Client: The target's only tryptophan sits on a helix rich in charged residues, and that helix runs through our site. The protein is V-type ATP synthase subunit F from Spirochaetales, and the binder is an antibody Fv.

Target: MEYFVIGDEDTVLGFSLVGVSGIACSSEEDVKAAWSKATEDKEHGVIIITDECAAFIRDTVDRYLFTMSFPLVVEIPSRKSTGTTDLRELVNEAIGVSI

Starting design: VH: EVQLQESGPSLVKPSQTLSLTCSVTGDSFSFGLWSWIRKFPGNKLEYMGYIDYLDFTFYHPSLKSRISITRDTSKNQYYLQLNSVTTEDTATYYCARELLKYWGQGTSVTVSS VL: DIVLTQSPATLSVTPGDSVSLSCRASQSVLRLLHWYQQKSHESPRLLIKYASKLVSGIPSRFSGSGSGTDFTLSINSVETEDFGMYFCQQFGGTHETFGGGTKLEIK

Predicted complex (target, then binder):
Amino acid sequence: MEYFVIGDEDTVLGFSLVGVSGIACSSEEDVKAAWSKATEDKEHGVIIITDECAAFIRDTVDRYLFTMSFPLVVEIPSRKSTGTTDLRELVNEAIGVSI
Amino acid sequence: EVQLQESGPSLVKPSQTLSLTCSVTGDSFSFGLWSWIRKFPGNKLEYMGYIDYLDFTFYHPSLKSRISITRDTSKNQYYLQLNSVTTEDTATYYCARELLKYWGQGTSVTVSS
Amino acid sequence: DIVLTQSPATLSVTPGDSVSLSCRASQSVLRLLHWYQQKSHESPRLLIKYASKLVSGIPSRFSGSGSGTDFTLSINSVETEDFGMYFCQQFGGTHETFGGGTKLEIK
């Protein structure tokens, strides 16, 4: 099972520390491109997306979750939206790995 | 199994429009990118651009004013249109899918008078 | 554009040698880099995805490493079928770009 992350730069960097590849996004265009690239690889069993990034493509993510059961899409809080969440804790909750 | 086949003219005159078709068979995967890549004499590769499953397009900036990538899902085809060609557009053109894992065999296009 | 600089341009080796091919990006692409092989008269073949992940069906003598700006493709004990062109490709910037390639040839 392989993971892929779509999020802000700090979140993506954090996941990269545990070997999870991802695309950092700051705009709707960034997120659209990242989503298409993330879903293009059939080996991605889990796509992790921050709430701020998912908001840019809310209809796309919701439609995907409604019509598809694979890969699993996991929405996580962004560091901006939580303000105080430790990046290690966020990674642990998303993929169950202690760093 | 996924197969891609490029088709179109092998010779185009300068200032005309190059139009190529990629036909896709054996592909049940409806997501991702439909890409065009070209290889110049001298083995230099250029990623020309793509259209995604939401019909968004992304183009190499040097081509943006003259390139169009479109698709027809009912025919399982996608298309490259390159306007105002010059001899510098002489190349082998490839279509590709799925992280550029599946490539067509390529079609050689010469731009000359 | 993110420029990918591959070195050396040509690498002449004897079968059995172990080699490393370099790809350097003009700015960080994290791990968003793929490696391709293209033999004469063939289409490119994806070898390594996301800098270090070996593609199914590719021999284990191929490996990739690096992140950020510096990437390496390694071939442990080159075999005769390995001669050809090798390209890196990035998708961490606004446009996908390829490196200029490294030709692996028999000494």
């Amino acid at each position: 099972m392989e993971y892929f992350v779509i999020g802000d730069e700090d979140t993506v960097l954090g996941f990269s520390l545990v070997g999870v590849s991802g695309i950092a996004c700051s705009s709707e265009e960034d997120v659209k491109a990242a989503w298409s690239k993330a879903t293009e690889d059939k080996e991605h069993g889990v796509i992790i997306i921050t709430d701020e990034c998912a908001a840019f493509i809310r209809d796309t993510v919701d439609r995907y979750l409604f019509t598809m059961s694979f890969p699993l899409v996991v929405e996580i809080p962004s560091r901006k939206s939580t303000g105080t969440t430790d990046l290690r804790e966020l990674v642990n909750e998303a993929i169950g790995v202690s760093i | 199994e996924v197969q891609l086949q490029e088709s179109g003219p092998s010779l185009v005159k300068p200032s005309q429009t190059l139009s190529l078709t990629c036909s896709v068979t054996g592909d049940s995967f409806s997501f991702g990118l439909w890409s065009w890549i070209r290889k110049f004499p001298g083995n230099k590769l250029e990623y020309m651009g793509y259209i995604d499953y939401l019909d968004f397009t992304f183009y190499h900036p040097s081509l943006k004013s003259r390139i169009s990538i479109t698709r027809d899902t009912s025919k399982n085809q996608y298309y490259l249109q390159l306007n105002s060609v010059t001899t510098e557009d002489t190349a082998t053109y490839y279509c590709a899918r799925e992280l550029l894992k599946y490539w067509g065999q390529g079609t050689s296009v010469t731009v000359s008078s | 554009d993110i420029v990918l600089t591959q070195s050396p341009a040509t690498l002449s080796v004897t079968p059995g040698d172990s080699v490393s091919l370099s790809c350097r990006a003009s700015q960080s692409v994290l791990r968003l880099l793929h490696w391709y092989q293209q033999k004469s008269h063939e289409s490119p073949r994806l070898l390594i995805k996301y800098a270090s992940k070996l593609v199914s069906g590719i021999p284990s003598r191929f490996s990739g490493s690096g992140s950020g700006t510096d990437f390496t493709l390694s071939i442990n004990s080159v075999e005769t079928e390995d001669f050809g062109m090798y390209f890196c490709q990035q998708f961490g910037g606004t446009h996908e770009t390829f490196g200029g390639g490294t030709k692996l040839e028999i000494k």

Consultant: The structures and the changes in binding all come from a computational model, not from measurement. Numbering is sequential along each chain.

Client: The first trial changes heavy-chain phenylalanine 31 to arginine and leucine 33 to glutamine. Phe31 rests on target Tyr64 and Met68, and Leu33 on target Ser36, Lys37 and Glu40. Is the antibody predicted to bind better?

Consultant: Yes, it is predicted to bind far better, and becomes the parent for further mutations. Arg31 hydrogen-bonds to the target's Thr39 backbone, and Gln33 to target Ala33, Ser36 and Glu40. Polar side chains probably suit this polar helix, though neither mutation can be credited alone.

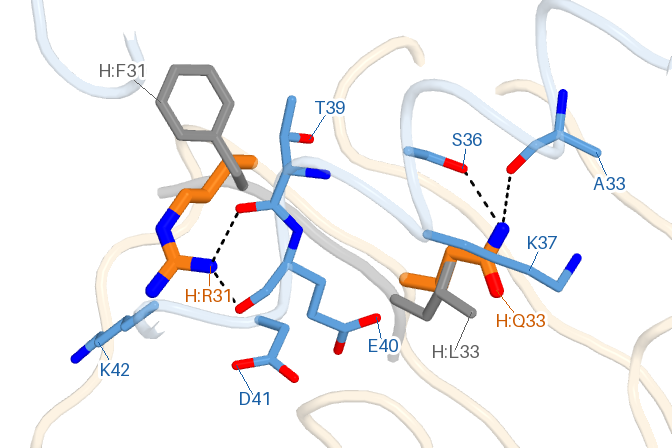
Heavy-chain phenylalanine 31 to arginine and leucine 33 to glutamine, old side chains gray and new orange, with target Ser36, Thr39 and Glu40 in blue. These views use one predicted model apiece and draw its polar contacts as dashes; the discussion ignores those that don't recur across predictions.

Client: Light-chain glutamate 96 to proline changes a residue salt-bridged to target Lys37. Is this variant modelled as stronger than the parent?

Consultant: No, it is predicted to be far weaker, so the parent stays. No reliable pose emerges. Losing the charge pair may be responsible, or proline may distort the loop.

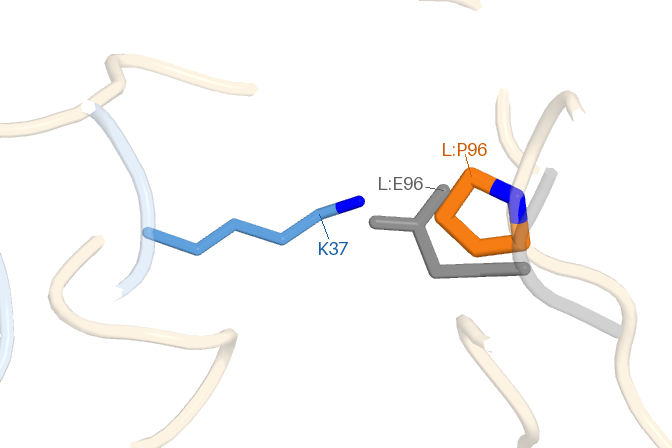
Light-chain glutamate 96 to proline, beside target Lys37.

Client: Take heavy-chain tyrosine 53 to serine with light-chain tyrosine 50 to isoleucine. The former tyrosine contacts target Trp35 and Ser36, the latter target Phe4, Ser21 and His44. Does this cost us anything?

Consultant: Yes, much of the predicted binding is lost, and the pose becomes uncertain. Each tyrosine supplies ring packing and a hydrogen bond, so either loss could be to blame.

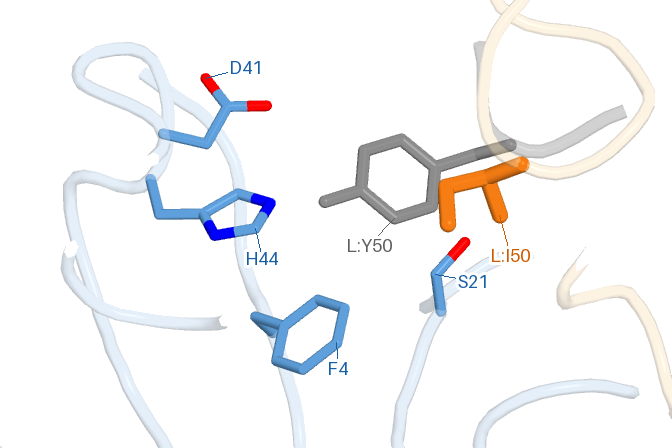
Light-chain tyrosine 50 to isoleucine, overlaid on the parent's pose near target Phe4, Ser21 and His44.

Client: Next come heavy-chain phenylalanine 56 to tryptophan, light-chain arginine 31 to glutamate and light-chain glycine 92 to alanine. Phe56 lies against target Lys32, Arg31 grazes target Ser16, Gly19 and Ser21, and Gly92 has no consistent partner. Is this deleterious?

Consultant: No, it is predicted to be advantageous, and all three enter the parent. Trp56 spans target Lys32, Trp35 and Ile57, while Glu31 and Ala92 make little or no contact. The larger ring plausibly buries more surface, but its contribution is not isolated.

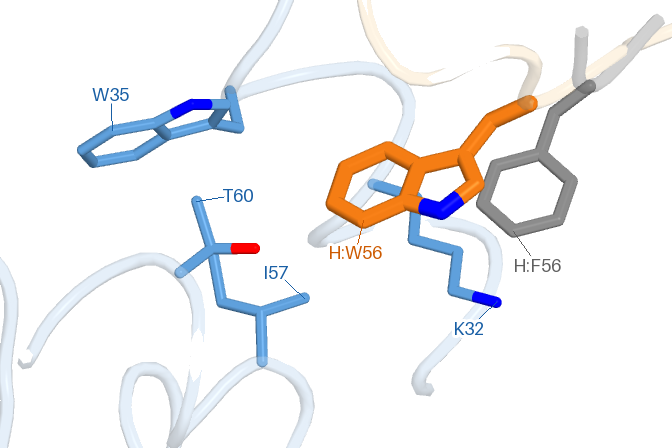
Heavy-chain phenylalanine 56 to tryptophan, with target Lys32, Trp35 and Ile57.

Client: Is it expected to bind better with heavy-chain arginine 31 to glycine, glutamine 33 to glutamate and leucine 99 to glycine? Arg31 now touches target Glu40 and Phe70, Gln33 target Ser36, and Leu99 target Glu40 and Asp41.

Consultant: No, modelled binding is about the same, and we keep the parent. Glu33 pairs with target Lys37 but sits near the like-charged Glu40, so the effects may cancel. Gly31 makes scant contact, and Gly99 retains the backbone hydrogen bond to target Glu40.

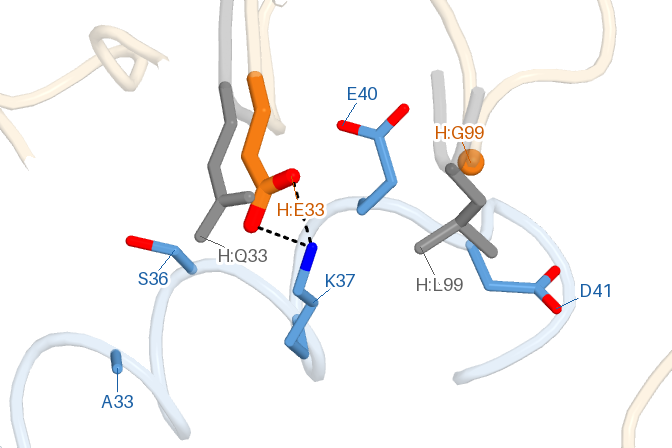
Heavy-chain glutamine 33 to glutamate and leucine 99 to glycine, near target Lys37, Glu40 and Asp41.

Client: Heavy-chain tyrosine 53 to tryptophan replaces a residue that hydrogen-bonds to target Trp35 and Tyr64 and leans on the former. Is that predicted to be a stronger binder?

Consultant: No, it is computed to be weaker. Trp53 bonds to target Thr39 and rests against Tyr64, but both original hydrogen bonds go. The bulkier ring seems to fit less well.

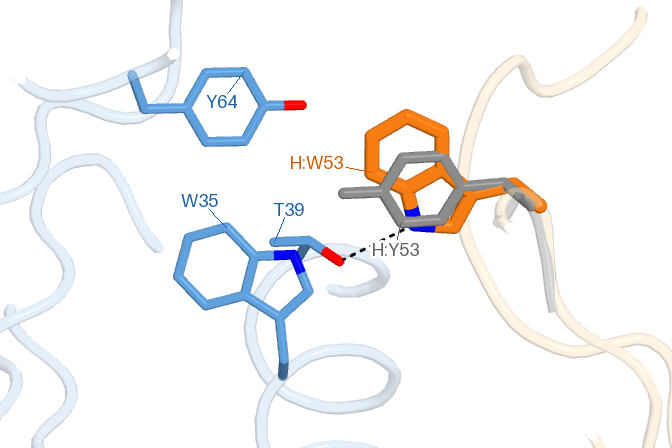
Heavy-chain tyrosine 53 to tryptophan, among target Trp35, Thr39 and Tyr64.

Client: Consider heavy-chain tyrosine 53 to phenylalanine and arginine 97 to glycine, plus light-chain lysine 53 to arginine. The tyrosine has those same partners, while Arg97 and Lys53 form salt bridges with target Glu40 and Glu2 respectively. Is there a cost?

Consultant: Yes, computed binding falls. Heavy-chain Phe53 touches target Ser36 but lacks the hydrogen bonds. Both salt bridges disappear, although light-chain Arg53 bonds to target Ser21 and His44. The missing hydroxyl is one of several possible causes.

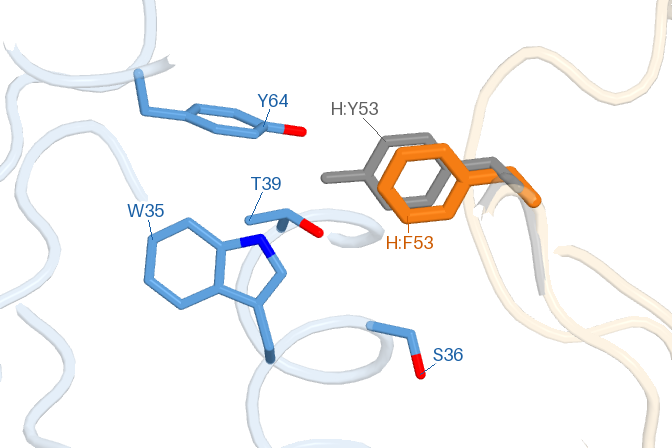
Heavy-chain tyrosine 53 to phenylalanine, with target Trp35, Ser36 and Tyr64.

Client: Is heavy-chain aspartate 52 to lysine deleterious? The aspartate sits against target Ser36.

Consultant: Yes, severely so in the prediction, with no dependable pose. A long, positive side chain may crowd the helix or be repelled by target Lys32 and Lys37.

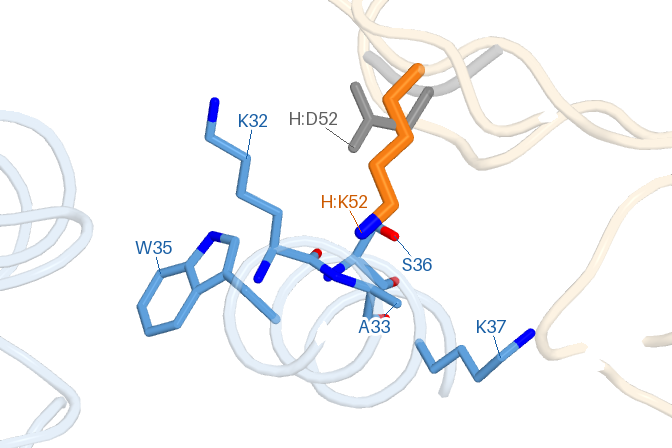
Heavy-chain aspartate 52 to lysine, overlaid on the parent's pose near target Lys32, Ser36 and Lys37.

Client: What about heavy-chain arginine 31 to histidine with light-chain threonine 94 to histidine? Arg31 contacts target Glu40 and Phe70, and Thr94 skims target Glu29 and Asp30. Is predicted binding better?

Consultant: No, it is expected to be about the same. His94 gains a hydrogen bond to target Asp30, while His31 makes only slight contact and heavy-chain Arg97 loses its salt bridge. These changes may offset each other.

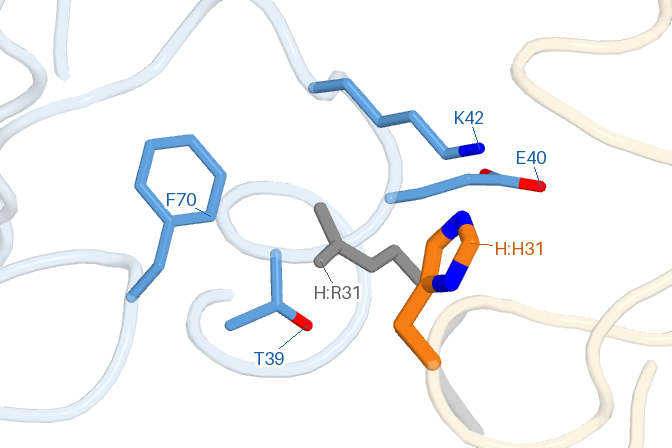
Heavy-chain arginine 31 to histidine, near target Glu40, Lys42 and Phe70.

Client: Now pair heavy-chain arginine 97 to lysine with light-chain leucine 32 to isoleucine. Arg97 bridges to target Glu40, and Leu32 covers target Gly22 and Ile23. Is this expected to be stronger than the parent?

Consultant: No, it is modelled as equivalent. Both replacements keep those partners, as one might expect when charge and hydrophobic character are preserved.

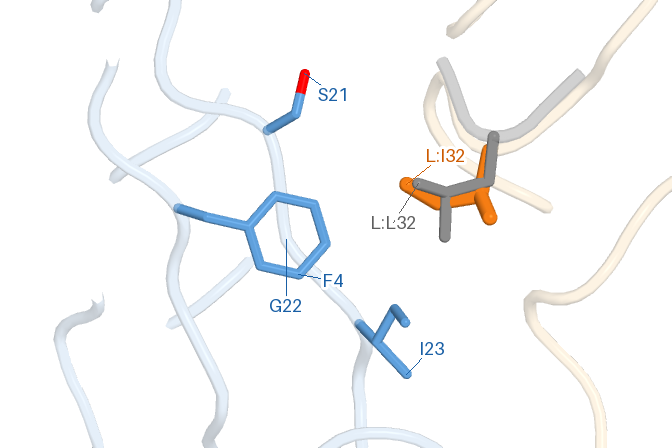
Light-chain leucine 32 to isoleucine, beside target Gly22 and Ile23.

Client: Does heavy-chain leucine 54 to histidine cost anything? The leucine only brushes target Trp35, Thr60 and Arg63.

Consultant: Yes, the predicted loss is large. His54 brushes the same residues, and heavy-chain Trp56 loses its contact with target Trp35. That hints at disturbed packing, but the contacts do not explain so large a drop.

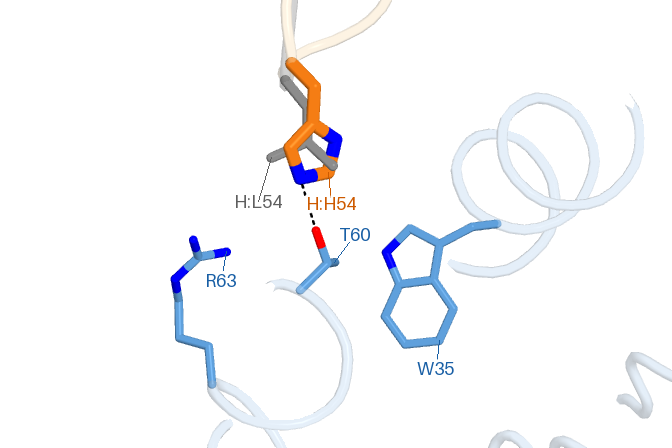
Heavy-chain leucine 54 to histidine, with target Trp35, Thr60 and Arg63.

Client: Heavy-chain leucine 99 to lysine alters a residue lying against target Glu40 and Asp41, with a backbone hydrogen bond to the former. Is it harmful?

Consultant: No, the prediction is neutral. Lys99 keeps the backbone bond and forms a salt bridge with target Asp41, but light-chain Lys49 loses its own bridge to that residue. One charge pair apparently just replaces another.

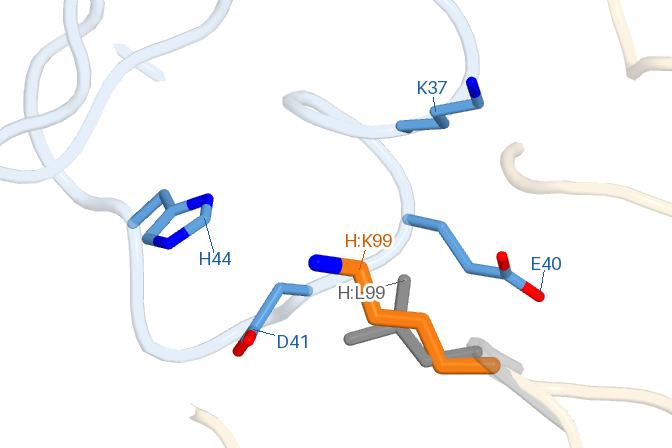
Heavy-chain leucine 99 to lysine, near target Glu40 and Asp41.

Client: Is the antibody expected to bind better with heavy-chain arginine 31 to tyrosine, where the arginine meets target Glu40 and Phe70?

Consultant: No, predicted binding is about the same. Tyr31 lies against target Lys42 instead, and heavy-chain Arg97 again loses its bridge. Position 31 seems to accept very different side chains.

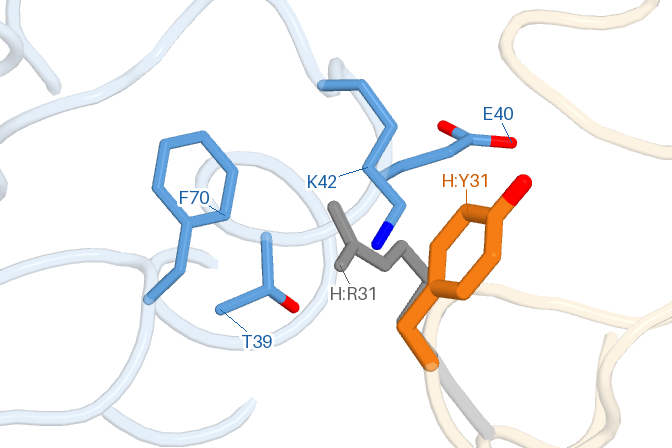
Heavy-chain arginine 31 to tyrosine, with target Glu40, Lys42 and Phe70.

Client: Another trial combines heavy-chain leucine 99 to asparagine and light-chain threonine 94 to alanine. Leu99 contacts target Glu40 and Asp41, while Thr94 just reaches target Glu29 and Asp30. Is the variant predicted to be stronger?

Consultant: No, it is computed to be equivalent. Ala94 settles against target Glu29, and Asn99 preserves the backbone bond to target Glu40. That bond needs no particular side chain, which probably explains the tolerance at position 99.

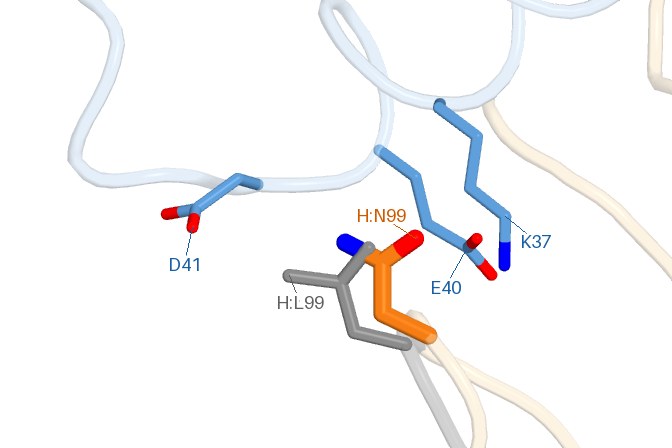
Heavy-chain leucine 99 to asparagine, beside target Glu40 and Asp41.

Client: Do we lose anything with heavy-chain tyrosine 53 to asparagine and light-chain leucine 30 to alanine? Tyr53 bonds to target Trp35 and Tyr64, and Leu30 lightly contacts target Val12, Leu13 and Ser16.

Consultant: Yes, modelled binding drops. Asn53 still bonds to target Tyr64 but gives up Trp35, and Ala30 has no lasting contact. Polarity alone may not replace tyrosine, though the alanine could share the blame.

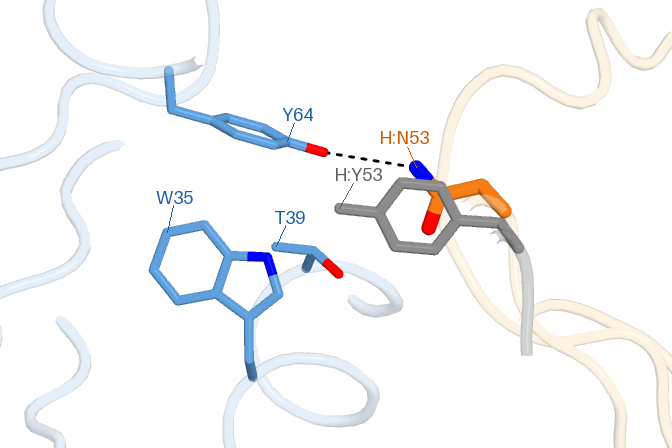
Heavy-chain tyrosine 53 to asparagine, near target Trp35 and Tyr64.

Client: Is heavy-chain glutamine 33 to arginine deleterious? The glutamine touches and hydrogen-bonds to target Ser36.

Consultant: No, it is predicted to be advantageous, and is carried forward. Arg33 stays against target Ser36 and makes a salt bridge and a backbone hydrogen bond with Glu40, while heavy-chain Arg97 loses its bridge. Light-chain Phe91 and Gly93 gain backbone bonds to target Lys37. The benefit may come from this wider network as well as the charge.

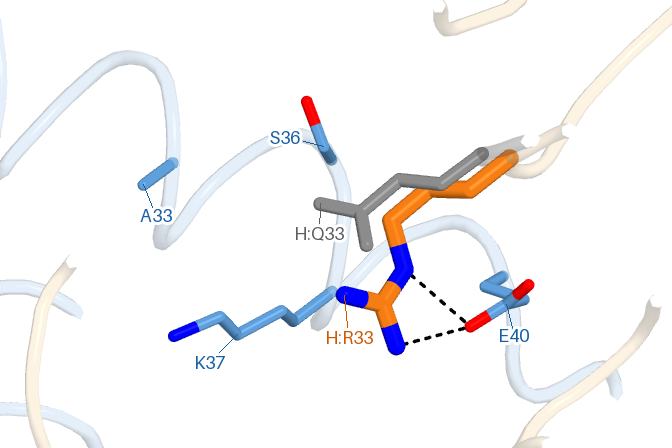
Heavy-chain glutamine 33 to arginine, with target Ser36, Lys37 and Glu40.

Client: Which design is best overall?

Consultant: That last variant, which has a confidently modelled interface and is predicted to bind far better than the start. It carries heavy-chain Arg31, Arg33 and Trp56, with light-chain Glu31 and Ala92.

Final design: VH: EVQLQESGPSLVKPSQTLSLTCSVTGDSFSRGRWSWIRKFPGNKLEYMGYIDYLDWTFYHPSLKSRISITRDTSKNQYYLQLNSVTTEDTATYYCARELLKYWGQGTSVTVSS VL: DIVLTQSPATLSVTPGDSVSLSCRASQSVLELLHWYQQKSHESPRLLIKYASKLVSGIPSRFSGSGSGTDFTLSINSVETEDFGMYFCQQFAGTHETFGGGTKLEIK

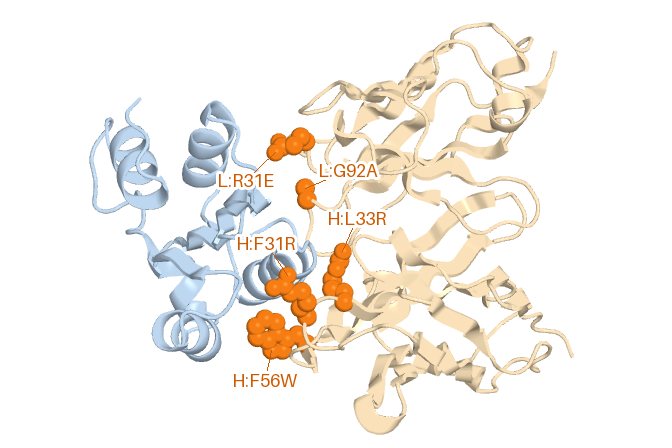
The whole final complex, target pale blue and binder pale orange, with side chains that differ from the start as orange spheres.

Client: So what does this target want from a binder?

Consultant: The predictions favor complementary charges along the helix: arginine at heavy-chain 33 for target Glu40, and glutamate at light-chain 96 for target Lys37. Around target Trp35 and Ser36, they favor a heavy-chain loop with short, acidic Asp52, hydrogen-bonding Tyr53 and aliphatic Leu54. Aromatic packing by heavy-chain Trp56 and light-chain Tyr50 also looks useful, though that evidence comes from combined mutations.

Heavy-chain 31 and 99 and light-chain 94 appear tolerant, and a new salt bridge may add nothing if it merely displaces another. The predictions argue against replacing heavy-chain Tyr53, even with another aromatic, and strongly against lysine at heavy-chain 52, histidine at heavy-chain 54 and proline at light-chain 96.